The surface the binder covered on carbon monoxide dehydrogenase subunit G, from Sulfobacillus thermosulfidooxidans, ran from a small loop across a helix, with nonpolar patches bordered by basic side chains. Every structure and binding effect here was computed, so however plausible, none is a measurement.

The target sequence: MNIMEHISVPLEPDALWEMLTKDFEQVAQCLPGLWEFTWEEDNRYHMQMSVKVGPVAMNFVGELLLKQIDAANKILQMESTARDPKMASSTTMNLTIQLKEDGDGSLIVVDAQVDVRGKAASLGWGMIQPKAKSLMKDFAKNLKGLVTEPTT

The starting minibinder, 91 residues long: GIEDFLEEYIGKGFFKTKEELKAGLLIYLLFHWEEELKAKGEPYTEEDLEKRREKYRENLKNLLINFKNIKSKEEIIKYFLDIAEKVLAED

Folding the sequences together gives this model.
């Protein structure tokens, strides 16, 4: 399933790119329910995330790989794989982010390809897609807060 | 058992919609199917699971007619268990 979003951020693209590529762990914390996100090696991160989709509470353990960092075009490409062993379910996400100029700020163009397998696929895209979009909106809100009142 | 499943994975909240109840029932029925296969030492593929999910979805098609009249957590749990039992009896 494909999910497309646009996020307007009041920080110019070069500064935002620096934040995304140098402070990636801090930026990742803008995602609700992510309670572990730590560097392992190279461009690979360990992650743990708790999320509720409809009536089901999911606890994902997995990893994220930064597959492409294209500074010239300001493109980040990521692949994430995660499992909930108790639900015998897994998810794979291929995420592409591109930063574009938007006045004095930036427009983040997000393209996510999401695949859900196992028993959790029974939730259906009718429940999964709205939850995924809700998480992206919460991420955008938290990111805007981070860039407008940075403590570092 | 089934009560442990409802507490651990479906959560303690009410099923707010027919779609949520159906999703929970499909997941429960697939856990039951998986346990039967494990007892026989039989593996399954994602294709097997998808085929089984579709069978259960078809069996559920007409069983969720009266959901909107259910008002309490206890009534929803009883409704869930009654429907699950009916579907499993057809196996």
């Amino acid at each position: 399933m494909n999910i497309m979003e646009h996020i307007s951020v009041p920080l110019e693209p070069d500064a935002l790119w620096e934040m995304l590529t140098k402070d990636f762990e801090q930026v990742a914390q803008c995602l609700p329910g992510l309670w572990e996100f730590t560097w392992e090696e190279d461009n690979r991160y360990h992650m743990q995330m708790s999320v509720k989709v409809g009536p089901v509470a999911m606890n994902f353990v997995g990893e994220l790989l930064l597959k492409q960092i294209d500074a010239a075009n300001k493109i980040l490409q990521m692949e994430s794989t995660a499992r909930d062993p108790k639900m015998a379910s897994s998810t794979t996400m291929n995420l592409t982010i591109q930063l574009k100029e938007d006045g004095d700020g930036s427009l983040i163009v997000v393209d996510a390809q999401v695949d859900v397998r196992g028993k959790a696929a029974s939730l259906g895209w009718g429940m999964i897609q709205p939850k995924a979009k809700s998480l992206m909106k919460d991420f955008a809100k938290n990111l805007k807060g981070l860039v407008t009142e940075p403590t570092t | 058992g089934i009560e442990d499943f409802l507490e651990e994975y479906i959560g303690k909240g009410f099923f707010k919609t027919k779609e949520e109840l159906k999703a929970g029932l499909l997941i429960y029925l697939l856990f039951h199917w998986e346990e039967e296969l494990k007892a026989k030492g039989e593996p399954y593929t994602e294709e097997d699971l998808e085929k089984r999910r579709e069978k259960y979805r078809e069996n559920l098609k007409n069983l969720l007619i009266n959901f909107k009249n259910i008002k309490s957590k206890e009534e929803i749990i009883k409704y869930f268990l009654d429907i699950a039992e009916k579907v499993l009896a057809e196996d």

At the outset, the binder's first helix lay near target A57, K86 and M87. Its second followed the target helix from K119 to M127, and its third reached target R117 to S122. Each design was made from the best one so far, the template, and compared with it.

## Design 1: E8K + F31D

The E8K + F31D variant was predicted to bind more strongly than the template. F31, on the second helix, had rested against target K86, M87 and K119; aspartate instead formed a salt bridge with K119. On the first helix, E8K gave up a salt bridge to target K86 and put a positive charge near K119. That looks unfavorable, so the aspartate is the likelier source of the gain, though neither was tested alone. Both entered the template.

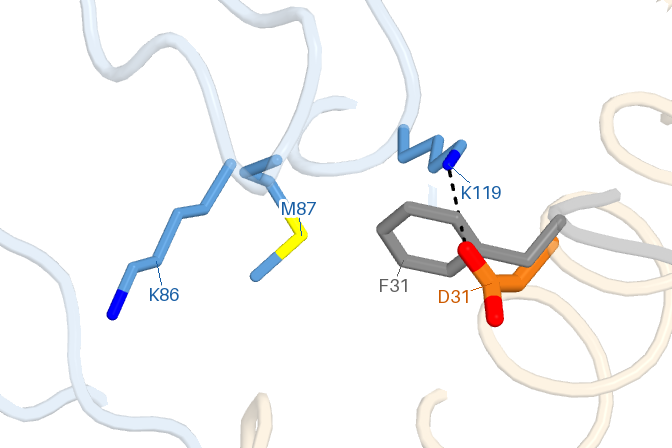
F31D beside target K86, M87 and K119, with the old side chain gray, the new one orange and target residues blue. Each close-up shows one of several predicted models, with close polar atoms joined by dashes; the text follows the consensus of the predictions, so the two can differ.

## Design 2: F14Y + A23K

F14Y + A23K strongly disfavored binding in the prediction. Binder F14, in a loop, had grazed target P55, and A23, on the second helix, had sat against target L123. The variant could not be placed reliably, so its contacts are unknown. A long, charged lysine may have suited that nonpolar spot badly.

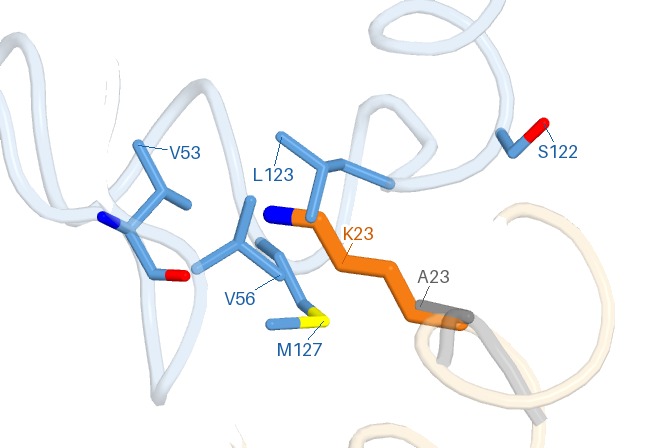
A23K, laid onto the earlier design's pose, with target V53, V56, S122, L123 and M127.

## Design 3: Y9F + L49F

As far as predicted binding went, Y9F + L49F was highly detrimental. Binder Y9 had hydrogen-bonded to target A57, K86 and K119 and leaned on K86 and M87; phenylalanine lay against P55 and V56 instead. On the third helix, L49 had covered target G118, whereas the bulkier ring met A88 and K119. Either rearrangement could have been costly.

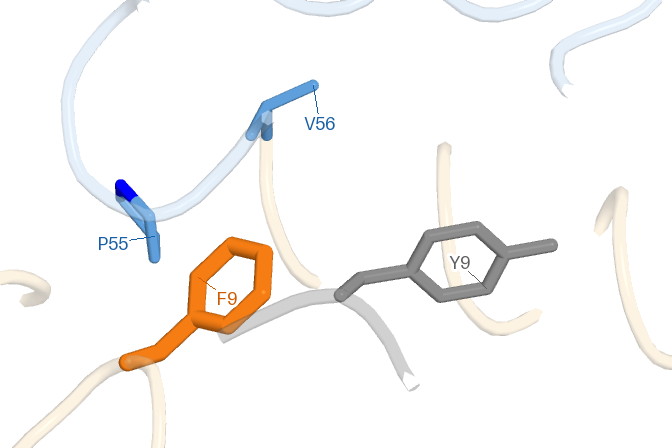
Y9F with target P55 and V56, the old binder laid onto the new pose.

## Design 4: I10L + E46P

I10L + E46P was predicted to leave binding about unchanged. Leucine at binder position 10 kept isoleucine's contact with target P55 but not V56. Proline, in the third helix, lost the glutamate's contact with target R117 and its hydrogen bond to the G118 backbone. Those contacts may have been worth little, or been offset by new ones, such as binder L30 against target K119. The template stayed.

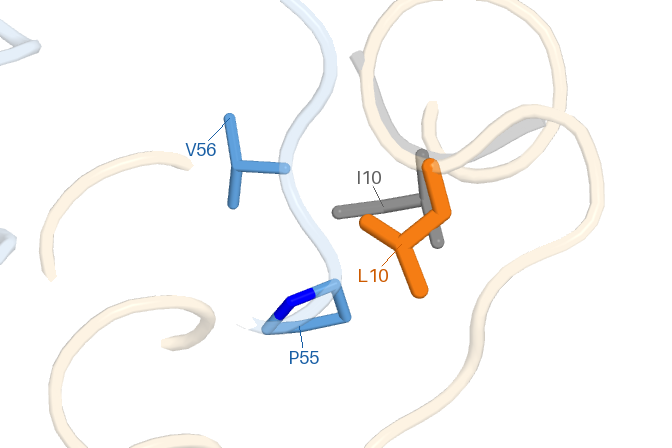
I10L next to target P55 and V56.

## Design 5: Y9W + K12E

The Y9W + K12E variant was a stronger predicted binder than the template. Tryptophan gave up the tyrosine's hydrogen bonds and settled against target P55 and V56, where its broad ring suited the nonpolar surface. Phenylalanine had moved there too, so the move alone did not explain the outcome. At the end of the first helix, K12 had made no lasting contact; glutamate paired with target K52 and touched P55. Binder K8 also gained a hydrogen bond to the P55 backbone. Both changes were carried forward.

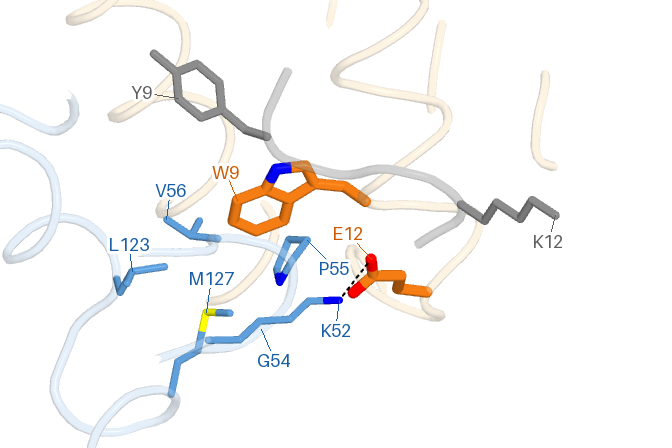
Y9W + K12E with target K52, G54, P55, V56, L123 and M127, the old binder laid onto the new pose.

## Design 6: E42I + I70L

In the model, E42I + I70L weighed heavily against binding. Both positions lay in binder loops, with no persistent target contact before or after. Elsewhere, binder K8 and E50 lost their hydrogen bonds to the target backbone while R53 gained one. The contacts do not explain so large a drop.

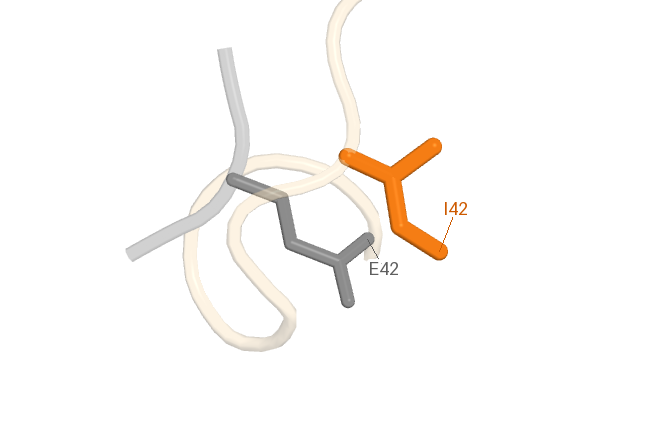
E42I, with no target residue close enough to be drawn.

## Design 7: L21M + E46D

For predicted binding, L21M + E46D was beneficial. Position 21, on the second helix, stayed out of contact with the target. Binder E46 had by now only brushed target S90 and R117, while the shorter aspartate formed a salt bridge with R83. That pairing is the natural explanation, though an indirect effect of the methionine could not be excluded. Both joined the template.

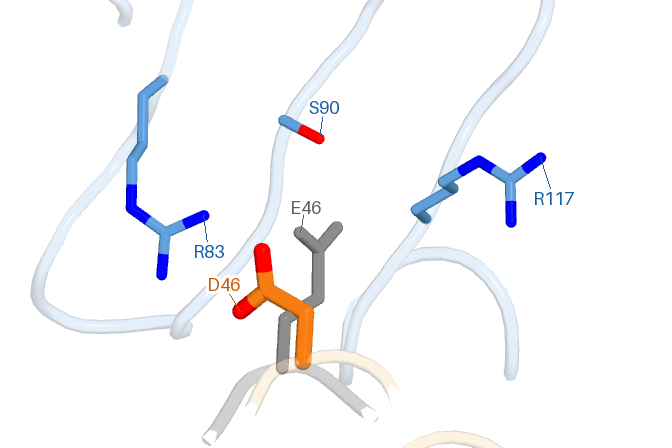
E46D among target R83, S90 and R117.

## Design 8: D31F + L49F

D31F + L49F was predicted to leave a much poorer binder. Restoring F31 traded the salt bridge with target K119 for nonpolar contact with M87 and K119. F49 still covered target G118 and also met K119, while binder D46 lost its bridge to R83. Both designs containing L49F had fared badly, suggesting the ring was a poor fit, but the lost charge at 31 may have mattered as much.

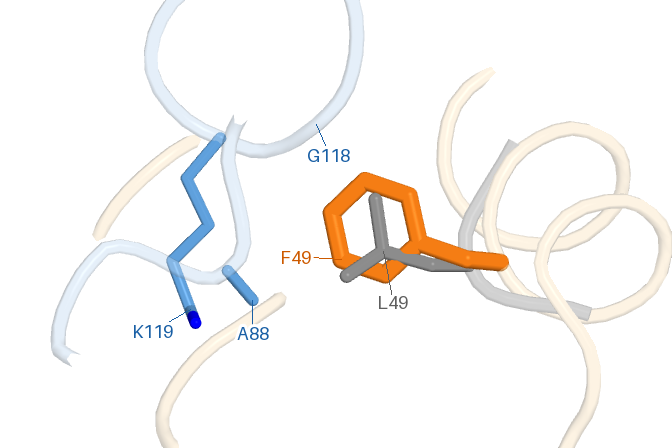
L49F near target A88, G118 and K119.

## Design 9: K8A + A23S

The K8A + A23S variant was expected to bind far more weakly than the template. Alanine at 8 lost the hydrogen bond to the target P55 backbone. Binder A23 had nestled against target L123 and M127; serine kept L123 and hydrogen-bonded to the S122 and L123 backbone, but lost M127. The new hydrogen bonds may not have repaid the cost of burying a hydroxyl.

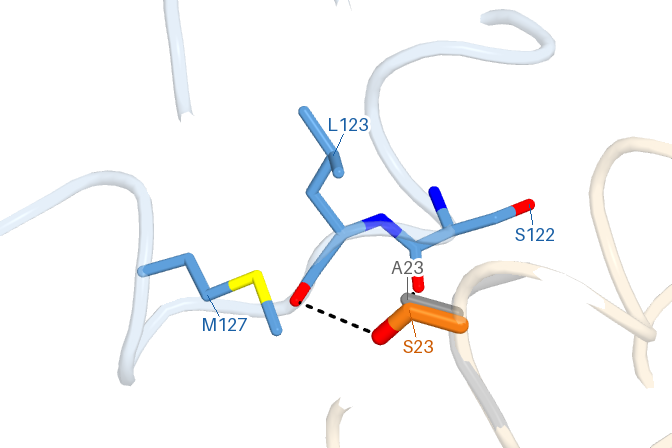
A23S against target S122, L123 and M127.

## Design 10: E12R + E19T

E12R + E19T sharply disfavored modelled binding. Arginine still touched target P55, but replaced the salt bridge to K52 with a pairing of like charges. On the second helix, E19 had stretched across target G126 and M127, while the shorter threonine scarcely reached M127. Repulsion and lost coverage probably both contributed.

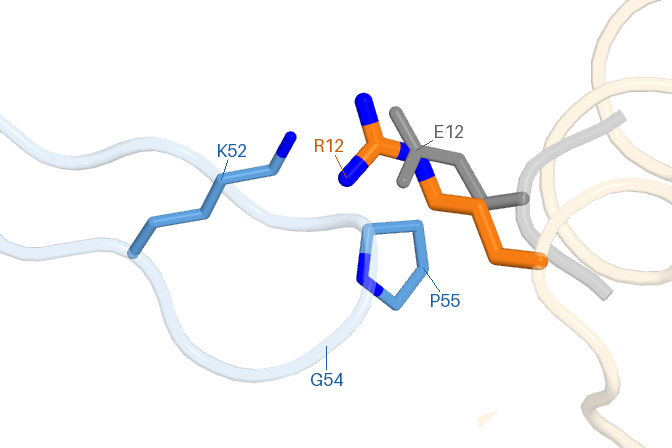
E12R beside target K52, G54 and P55.

## Design 11: L26W + E50Q

As for predicted binding, L26W + E50Q was very damaging. On the second helix, tryptophan lay against target S122 just as leucine had, finding no new partner for its bulk. On the third, glutamine lost E50's hydrogen bond to the target G118 backbone. Binder R53 exchanged its close fit against S122 for hydrogen bonds to G118 and S122, perhaps a sign of crowding.

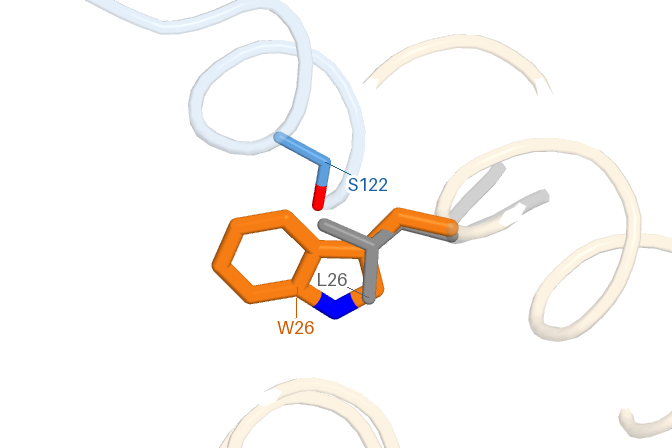
L26W next to target S122.

## Design 12: W9F + F14L

W9F + F14L was predicted to make the binder far poorer. F9 still met target P55 and V56, with a smaller ring. Binder F14 had spanned target G54, P55 and M127, but leucine only skimmed P55. Binder I27 also lost touch with target S122 and L123. Large aromatics seemed to seat the binder on this loop better than their smaller replacements.

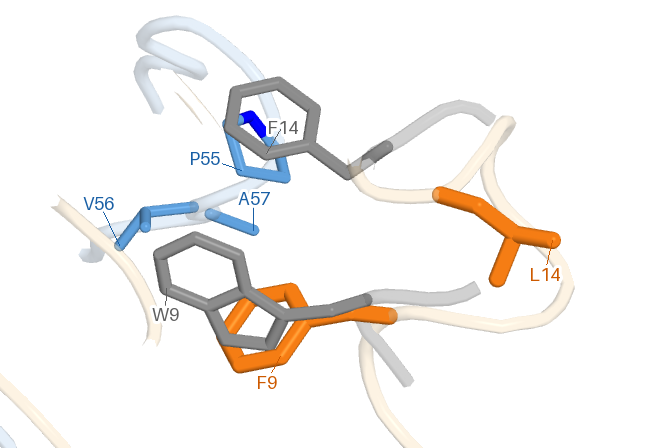
W9F + F14L with target P55, V56 and A57, the old binder laid onto the new pose.

## Design 13: I27V + E34R

The I27V + E34R variant was a much weaker predicted binder than the template. Both changes lay on the second helix. Isoleucine had contacted target S122 and L123, whereas the smaller valine met K119 instead. E34 had formed a salt bridge with target K119; arginine touched A88 and brought a like charge near that lysine, where it was presumably repelled.

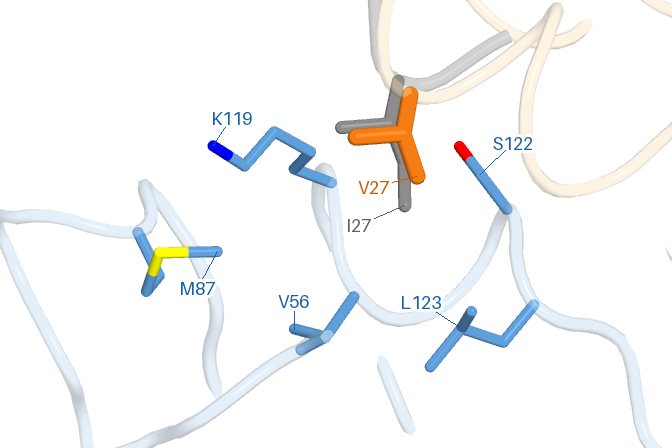
I27V with target V56, M87, K119, S122 and L123.

## Design 14: E12K + D46E

E12K + D46E disfavored binding in the calculation. Lysine kept the contact with target P55 but faced K52 with a like charge, as arginine had. Glutamate at 46 preserved the salt bridge to target R83, so aspartate was not the only acid able to make it. That pointed to position 12 as the likelier cause.

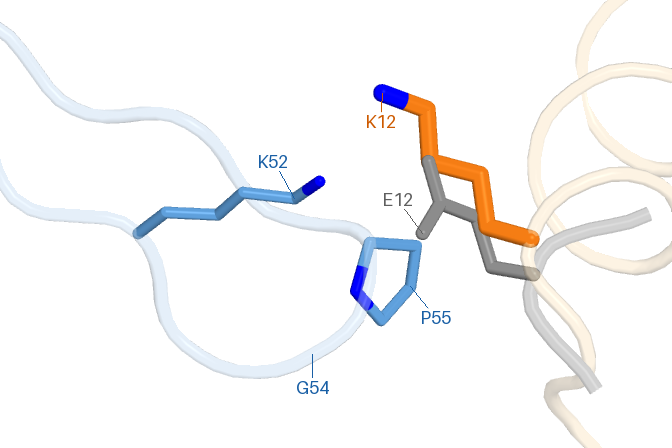
E12K beside target K52, G54 and P55.

## Design 15: E12N + F14T

For computed binding, E12N + F14T was severely detrimental. Neither new side chain held on to the target, so the salt bridge to K52 disappeared along with the aromatic cover over G54, P55 and M127. The distant bridge from binder D46 to target R83 went too, suggesting that the loss spread across the interface.

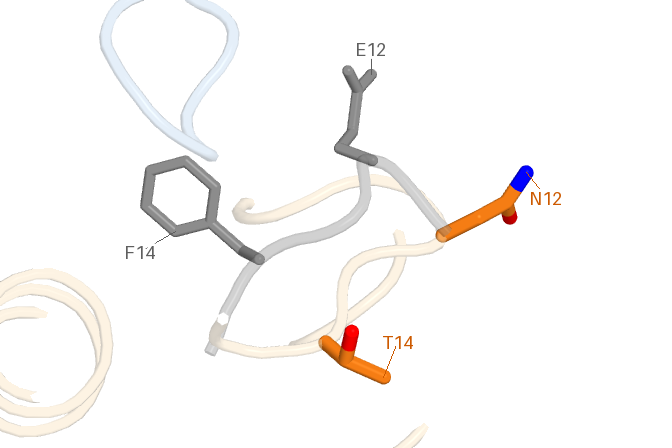
E12N + F14T, the old binder laid onto the new pose, with no target residue near enough to be drawn.

## Design 16: L26D + Y44R

L26D + Y44R was predicted to leave a considerably poorer binder. Aspartate touched target S122 as leucine had, but with no salt bridge to offset its charge, and binder I27 and R53 no longer lay against that serine. In a binder loop, residue 44 only grazed target A88, before and after. As with tryptophan at 26, replacing leucine may have unsettled the fit around S122.

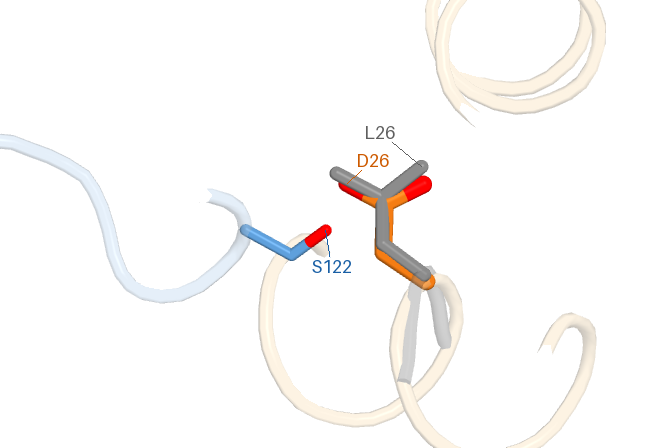
L26D next to target S122.

## Design 17: A23V + E34S

The A23V + E34S variant was modelled as a weaker binder than the template. Valine kept alanine's contacts with target L123 and M127, though its branching may have been less comfortable in the helix. Serine reduced the salt bridge with target K119 to a hydrogen bond, which plausibly weakened the attraction.

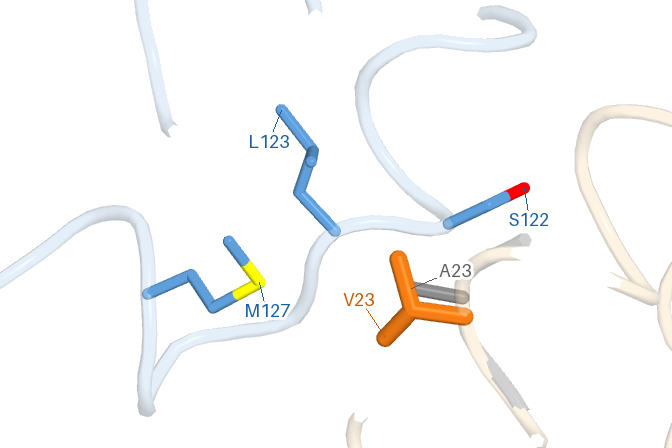
A23V against target S122, L123 and M127.

## What this target wants from a binder

The best was design 7, carrying E8K + Y9W + K12E + L21M + F31D + E46D. It was predicted to bind far better than the start, with a confidently modelled interface.

Its sequence: GIEDFLEKWIGEGFFKTKEEMKAGLLIYLLDHWEEELKAKGEPYTDEDLEKRREKYRENLKNLLINFKNIKSKEEIIKYFLDIAEKVLAED

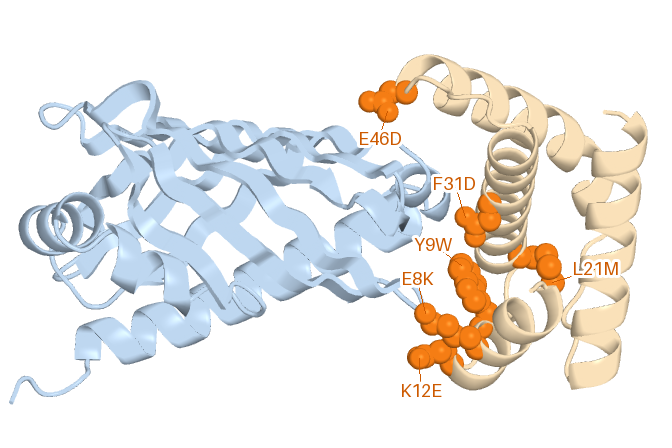
The final complex, with the target pale blue, the binder pale orange and side chains that differ from the start as orange spheres.

Because changes came in pairs, these lessons are inferences. The predictions favored acids facing the target's basic residues: binder E12 for K52, D31 and E34 for K119, and an acid at 46 for R83. They favored large aromatics, binder W9 and F14, over the target's P55 loop. Along the target helix from S122 to M127, they favored a small A23 and aliphatic L26 and I27, with the long E19 covering the far end. Binder K8 and E50 supplied hydrogen bonds to the target backbone, and L49 covered target G118.

The predictions argued against positive or neutral replacements at binder positions 12 and 34, smaller side chains at 14, 19 and 27, polar or larger ones at 23, an acid at 26, and bulky rings at 26 and 49.